Nanobody recognition of a prophage protein

The target is a prophage protein from Enterobacteriaceae, possibly a single domain of it: MALTDIPQGETGDGLTEGVFMLPKLKTDDMKTGKKVFLKSGKVQLTNSGSDPLVGVVWADAGAGAEEVPVKLNV

The starting nanobody, numbered sequentially along its chain: QVQLVESGGGLVQAGGSLRLSCAASGRSISNSFNGWFRQAPGKEREFVAVVIGRRRIIDYAHSVKGRFTISRDNAKNTVYLQMNSLKPEDTAVYYCAVSTRGLREPDYEYWGQGTQVTVSS

The two are predicted to dock like this:
């Protein structure tokens, strides 16, 4: 990419190359590098059997935080 | 930039099925968050389903999981919502939306005008 797109905090050709602030399960204490799974509109640390992996935590978001930066694998 | 047109709504009896379409123009939506939301009279708009990115990561609201199926046809730049086993509480205006910024409702920058779905008993 010739940097013609200037996203706020991420780069690349859309979602497959970016870090996004996603809503998280408030009670999870999410550490950088942990895998996160999508359930009912939020990411969480727990996979309840069929929840899809959406990416990895890009920076810590502790319990009580409502959002987390996630590097997407989509 | 992106224009979204929903279709496929209407009146259906409980237990029935409908398929909604959301035709997008202006830009490819395949590397985006492609969502469906709904708003019943007197209620806040709520998340229904999303398909995300080229790998088609999919998620549903708890209330529709197992009954609704979201899909996307990249060649037609169109997102679908197949709604089976419909209930009166599914009655709402259904909106498709596209986001390049995230999953929360305020992150969606492009919205259709909505299509009415009415489920009678």
């Amino acid at each position: 990419m010739a940097l013609t797109d200037i996203p706020q905090g991420e780069t690349g050709d859309g979602l497959t190359e970016g870090v996004f602030m996603l809503p998280k399960l408030k009670t999870d204490d999410m550490k950088t590098g942990k895998k996160v799974f999508l359930k009912s509109g939020k990411v969480q640390l727990t996979n309840s059997g069929s929840d899809p992996l959406v990416g990895v935590v890009w920076a810590d978001a502790g319990a009580g935080a409502e959002e987390v930066p996630v590097k997407l694998n989509v | 930039q992106v224009q979204l047109v929903e279709s496929g709504g209407g009146l259906v009896q409980a237990g029935g099925s409908l398929r909604l379409s959301c035709a997008a123009s202006g830009r490819s939506i395949s590397n985006s968050f492609n969502g469906w939301f709904r708003q019943a009279p007197g209620k806040e708009r709520e998340f229904v389903a999303v398909v995300i990115g080229r790998r088609r990561i999919i998620d549903y609201a708890h209330s529709v999981k197992g009954r609704f199926t979201i899909s996307r046809d990249n060649a037609k730049n169109t997102v679908y919502l197949q709604m089976n086993s419909l209930k009166p509480e599914d009655t709402a205006v259904y909106y498709c939306a596209v986001s390049t910024r995230g999953l929360r409702e305020p992150d969606y920058e492009y919205w259709g005008q909505g299509t009415q779905v009415t489920v009678s008993s």

All structures and binding changes described here are computed predictions, not experimental observations.

The first step applies S32Y+I58L to the starting design. S32, in CDR1, grazes the target's L15, and I58, in CDR2, grazes the target's P52. The variant is predicted to bind more tightly and becomes the template, the best design so far, against which the next step is judged. Y32 rests against the target's G14, while L58 stays marginal. The binder's R104 gains a hydrogen bond to the backbone of target E66, and its F47 leaves target G41. A flat ring may suit the exposed backbone of a glycine, but neither swap is tested alone.

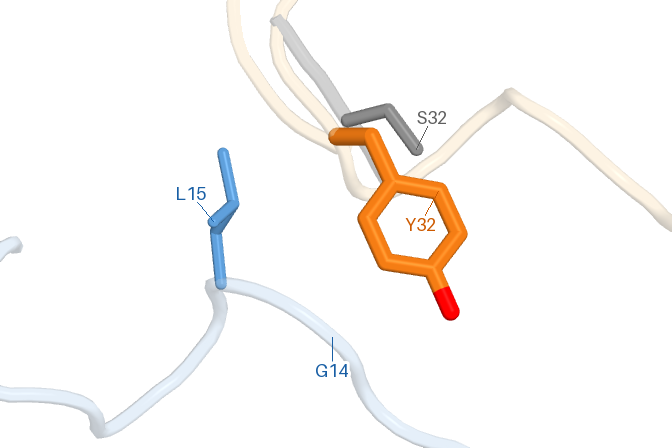
S32Y beside target G14 and L15, with the old side chain gray, the new one orange and target residues blue. Here and below, any dashes link polar atoms that lie close in one sampled model; the discussion ignores those that don't recur across predictions.

Next comes T100S+R104F, in CDR3. T100 brushes the target's L15 and F20; R104 lies against its P23, bonds to the E66 backbone and forms a salt bridge with E67. Predicted affinity is far lower, and the template stays. The variant has no reliable placement on the target. Losing the charge pair is one possible cause.

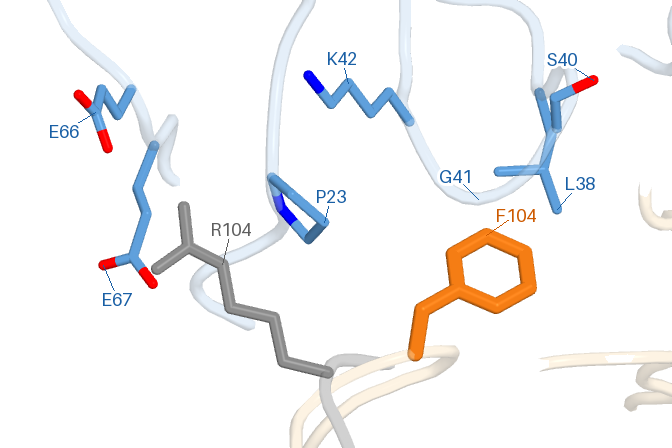
R104F overlaid on the template's pose, near target P23, E66 and E67.

R104F+E109Q again replaces the arginine facing the target's P23 and E67, along with a CDR3 glutamate that has no lasting contact. The pair is predicted to be very harmful. Again no dependable complex emerges, which casts suspicion on the shared R104F, at least in the loop as it stands.

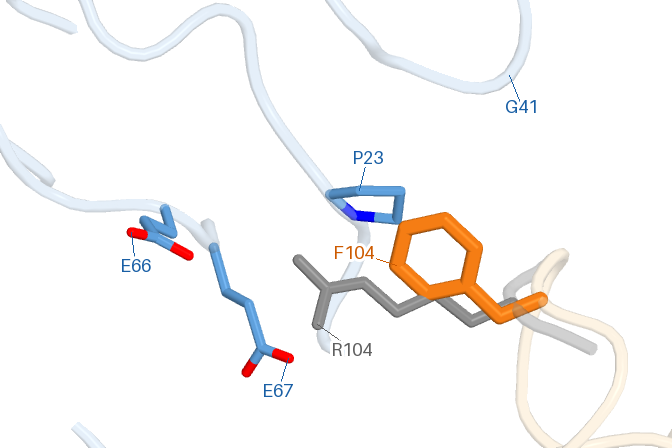
R104F near target P23, G41, E66 and E67.

R56G+T100S+R104F combines the swaps at lightly touching T100 and salt-bridged R104 with one at R56, a CDR2 residue without a steady partner. This design is predicted to bind much more weakly. Its position is uncertain, so adding R56G does not rescue the other two swaps.

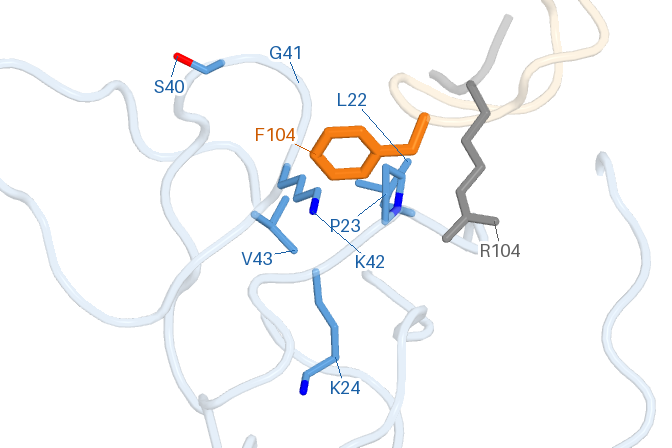
R104F overlaid on the template's pose, near target L22, P23 and G41.

D59N+L103V+R104K makes conservative changes at close contacts. D59, in CDR2, lies along the target's L38, K39 and S40 and hydrogen-bonds to the backbone of S40 and G41. L103 covers the target's L22 and P23, next to the salt bridge of R104. Predicted affinity is much lower, with no trustworthy binding geometry. Asparagine lacks aspartate's charge, valine is shorter than leucine, and lysine offers fewer hydrogen bonds than arginine; any of these could matter.

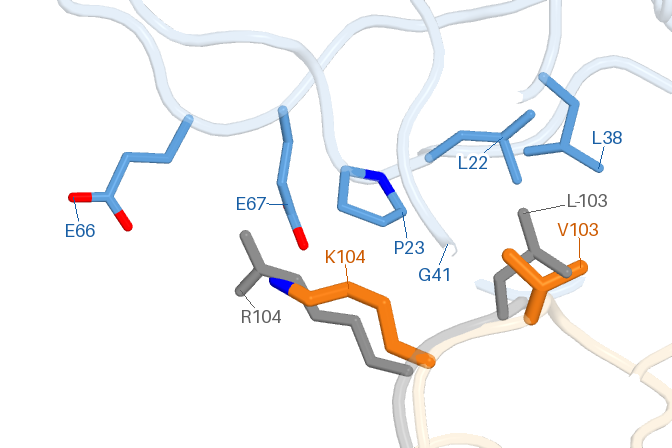
R104K and L103V overlaid on the template's pose, near target L22, P23 and E67.

In L58E+T100V+L103I, L58 and T100 only skim the target, whereas L103 sits on its L22 and P23. The combination is predicted to be strongly harmful, and the complex cannot be placed with confidence. Isoleucine branches closer to the backbone than leucine and may fit this patch poorly, though the other swaps could be responsible.

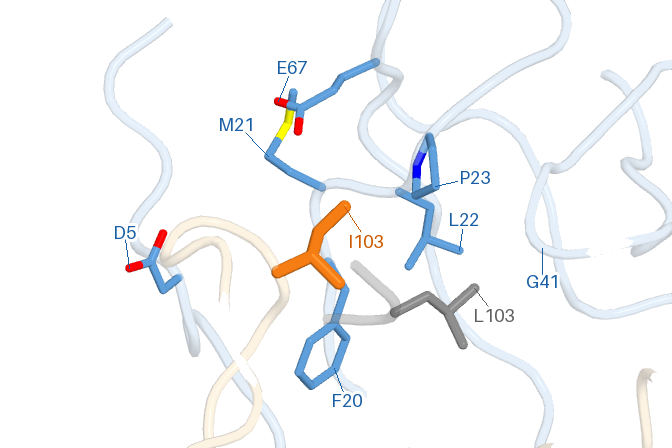
L103I overlaid on the template's pose, near target M21, L22 and P23.

N31H+I57V alters both CDR1 and CDR2. N31 lies against the target's G14 and L15 and hydrogen-bonds to T16 and the L15 backbone, while I57 touches the target's P52 and V74. The variant is predicted to bind far more weakly. V57 keeps its partners, but H31 retains only nonpolar contact with L15, and the binder's R104 loses its bond to target E66. The lost hydrogen bonds suggest that a small amide suits this target loop better than a ring.

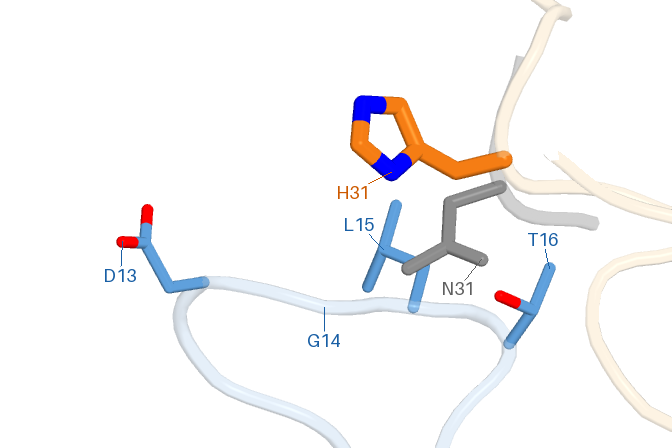
N31H beside target D13, G14, L15 and T16.

D59H+T100S changes the aspartate bonded to the backbone of the target's S40 and G41, plus the threonine at the edge of its L15 and F20. Predicted affinity is sharply lower, and no clear docking arrangement remains. A compact carboxylate is well suited to accepting backbone hydrogen bonds in a turn, which histidine probably cannot imitate.

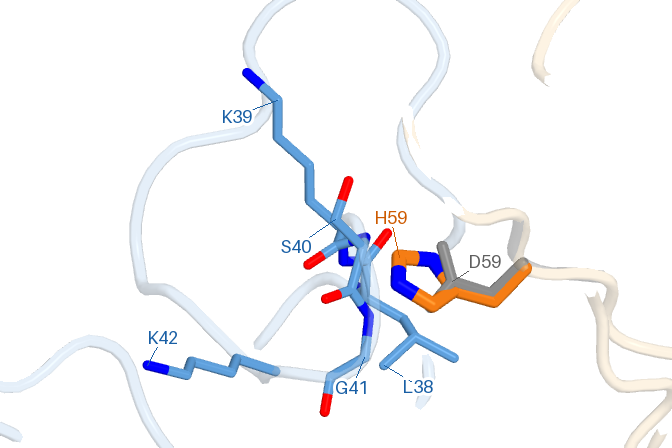
D59H overlaid on the template's pose, near target L38, K39, S40 and G41.

R54S+L58F+E109T involves peripheral residues. R54, in CDR2, brushes the target's T16 and V74, L58 brushes its P52, and E109 has no stable contact. The swaps are predicted to be very harmful together. The binder's placement becomes uncertain, and the few contacts at stake do not explain why.

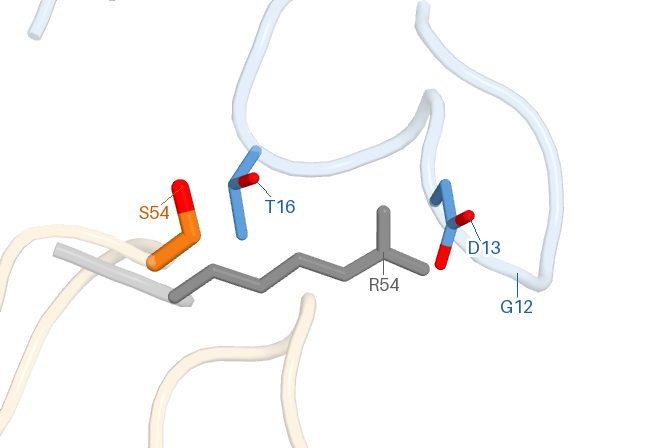
R54S near target G12, D13 and T16.

G53S+L103Y+R104K adds a side chain at G53, a CDR2 glycine close to the target's L15 and V74, and changes the CDR3 pair covering its L22, P23 and E67. The design is predicted to bind much more weakly and yields no convincing complex. Tyrosine may be too large for the leucine's place, but the effects cannot be separated.

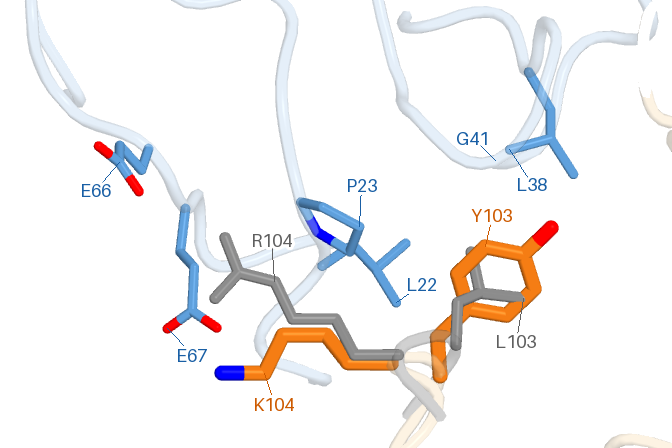
L103Y and R104K overlaid on the template's pose, near target L22, P23 and E67.

R104F+P106S+E109Q replaces the arginine paired with the target's E67 and two CDR3 residues that make no steady contact. Predicted affinity is higher, and all three swaps enter the template. F104 lies across the target's L22, P23 and E67, trading polar bonds for nonpolar contact. The binder's L103 reaches target L38, and its F47 returns to target G41.

This design differs from the earlier R104F+E109Q variant only by P106S, so that swap makes the difference, although S106 has no steady target contact either. Proline restricts the backbone, and removing it plausibly lets CDR3 present the new ring to the target. The salt bridge is evidently dispensable in this setting.

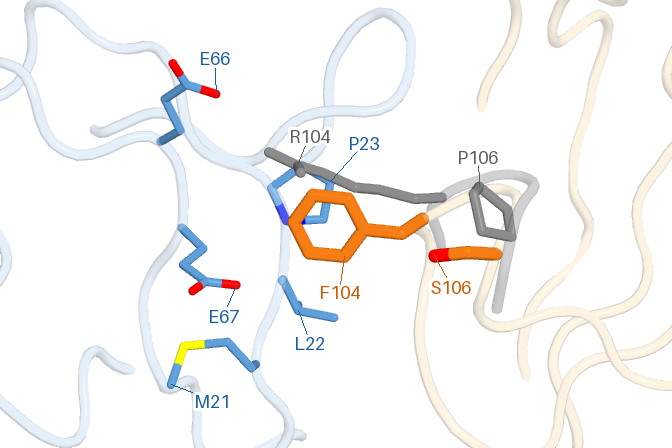
R104F and P106S near target L22, P23 and E67.

I52D+L103F changes two nonpolar contacts: I52, in CDR2, against the target's V74, and L103 against its L22, P23 and L38. The variant is predicted to bind far more weakly, and the template is kept. No reliable pose is found. A charge beside valine is likely to be costly, and the ring may crowd the site that leucine fills.

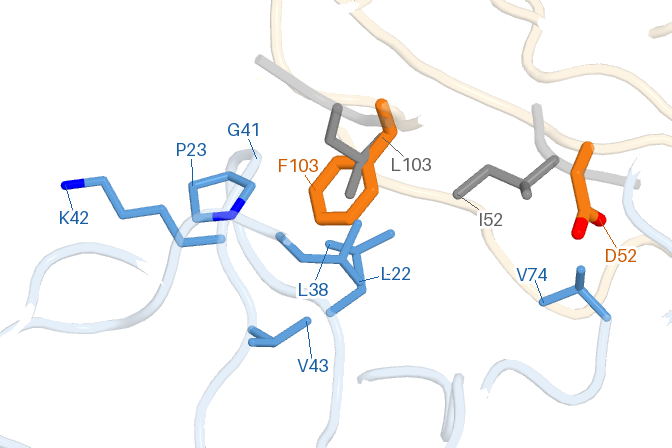
L103F and I52D overlaid on the template's pose, near target L22, P23, L38 and V74.

R56G+T100S returns on the current template, where R56 has no lasting partner and T100 skims the target's L15 and F20. The pair is predicted to be helpful and joins the template. G56 and S100 relate to the target much as their predecessors did, while the binder's K65 loses a salt bridge to target D51 and its L103 leaves target L38. These contacts do not account for the gain. The earlier loss with these same swaps probably came from placing F104 in a loop that still held P106.

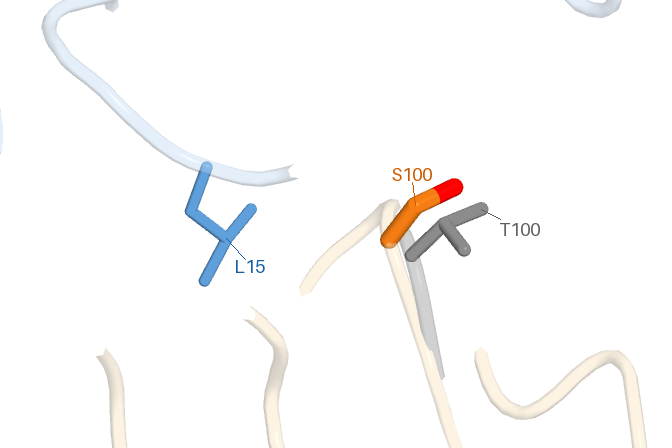
T100S beside target L15.

R101Y+F104L changes R101, a CDR3 residue at the fringe of the target's Q8 and F20, and the ring lying on its L22, P23 and E67. Predicted affinity is much lower, with the binder's position left unresolved. Leucine may cover this surface less well than a flat ring, although R101Y could equally be the cause.

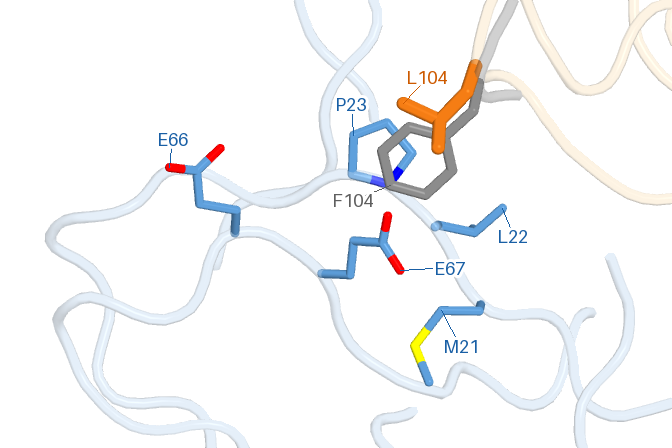
F104L near target L22, P23 and E67.

Y32W+R55W introduces two tryptophans. Y32 now only brushes the target's T11 and L15; R55, in CDR2, hydrogen-bonds to the backbone of target N73 and lies against V74. The pair is predicted to be severely harmful. W32 makes no steady contact. W55 touches L15 and V74 but lacks the hydrogen bond, and the binder's I52 loses V74. Added bulk seems a poor exchange for the arginine's reach to the target's C-terminal backbone.

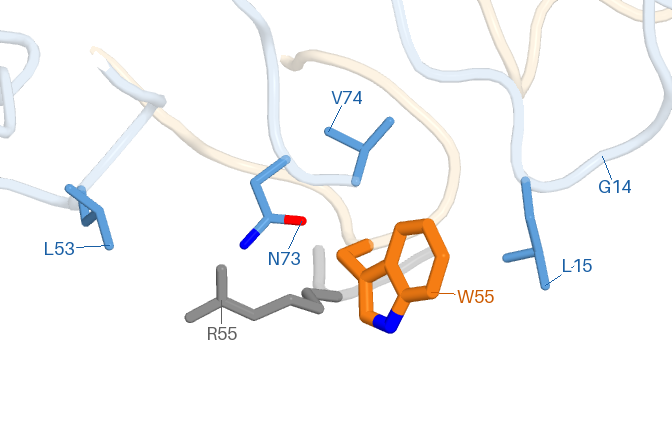
R55W near target L15, N73 and V74.

In R27K+G53R+S100G, the CDR1 residue R27 has no stable contact, G53 grazes the target's V74, and S100 grazes its L15 and F20. The design is predicted to bind much more weakly. R53 reaches target F20, and the binder shifts, moving its I52 from target V74 to L38. K27 stays free and G100 marginal. A long side chain in place of glycine may push the binder out of register.

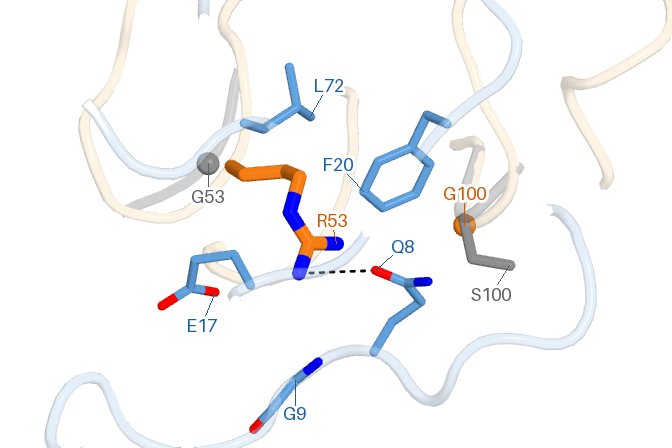
G53R and S100G near target Q8, F20 and L72, with the old binder laid onto the new pose.

F33M+R54D+F104Q replaces the CDR1 ring resting on the target's F20 and L72, the arginine near its D13 and V74, and the CDR3 ring on its L22, P23 and E67. Predicted affinity is far lower, and no credible complex forms in the model. Both aromatic contacts are given up, and D54 could repel the target's D13, so several causes are possible.

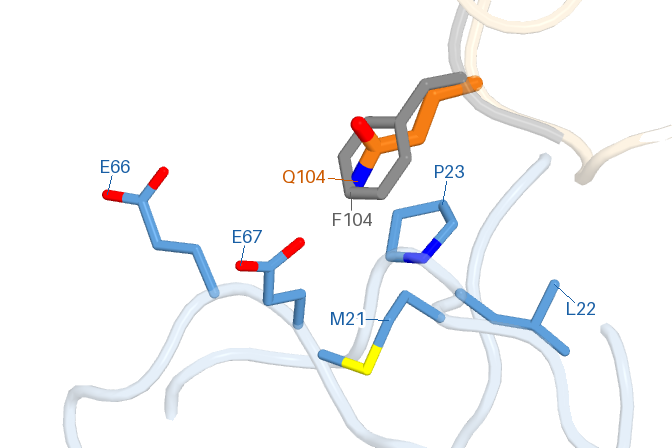
F104Q overlaid on the template's pose, near target L22, P23 and E67.

Y32M+R54F changes residues that lightly touch the target, Y32 at its T11 and L15, and R54 at its D13 and V74. The swaps are predicted to be harmless, with affinity about the same, and the template is retained. M32 skims target L15, and F54 skims target T16 and V74. Both positions remain peripheral, which probably explains the tolerance.

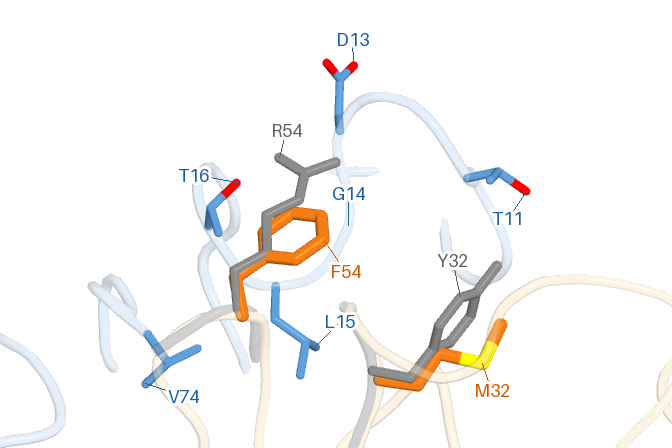
R54F and Y32M near target D13, L15, T16 and V74.

N31K+R54W+S100Y enlarges N31, which lies on the target's G14 and L15 and bonds to the L15 backbone, along with the lightly touching R54 and S100. The variant is predicted to bind far more weakly. K31 bonds to the backbone of target D13 and G14, W54 lies on G14 and L15 with backbone bonds to T16 and V74, and Y100 only brushes F20. However, the bond from position 31 to L15 is gone, and the binder's I52 again moves from target V74 to L38. The new contacts appear to come at the expense of a better original fit.

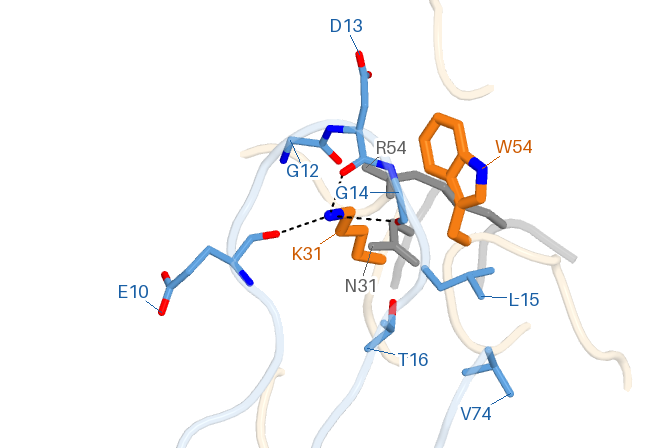
N31K and R54W near target D13, G14, L15, T16 and V74.

The best design overall carries S32Y+R56G+I58L+T100S+R104F+P106S+E109Q. It has a confidently modelled interface and is predicted to bind much more tightly than the starting nanobody.

Its sequence is: QVQLVESGGGLVQAGGSLRLSCAASGRSISNYFNGWFRQAPGKEREFVAVVIGRRGILDYAHSVKGRFTISRDNAKNTVYLQMNSLKPEDTAVYYCAVSSRGLFESDYQYWGQGTQVTVSS

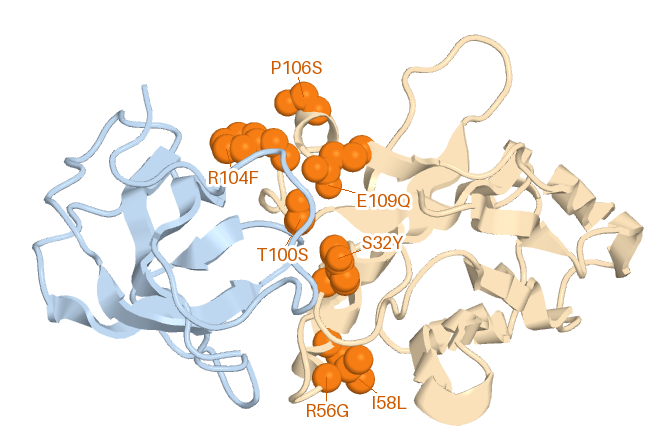
The final complex, with the target pale blue, the binder pale orange and the side chains that differ from the start as orange spheres.

The predictions favor a binder that covers this target's nonpolar patches and hydrogen-bonds to its exposed backbone. The nonpolar contacts come from the binder's F33 on target F20 and L72, F47 on G41, I52 on V74, I57 on P52 and V74, and L103 and F104 on L22 and P23. The ring at 104 is favored only with serine replacing proline at 106. The backbone bonds come from a small amide, N31, to target L15; a long donor, R55, to target N73; and a compact carboxylate, D59, to target S40 and G41.

Binder positions 32 and 54 tolerate some variation, while the preferred design keeps 53 and 100 small. The predictions argue against replacing N31, R55, D59 or L103, putting a charge at 52, or adding bulk that draws I52 away from target V74. Because the swaps were made in groups, these cautions are inferences about individual residues.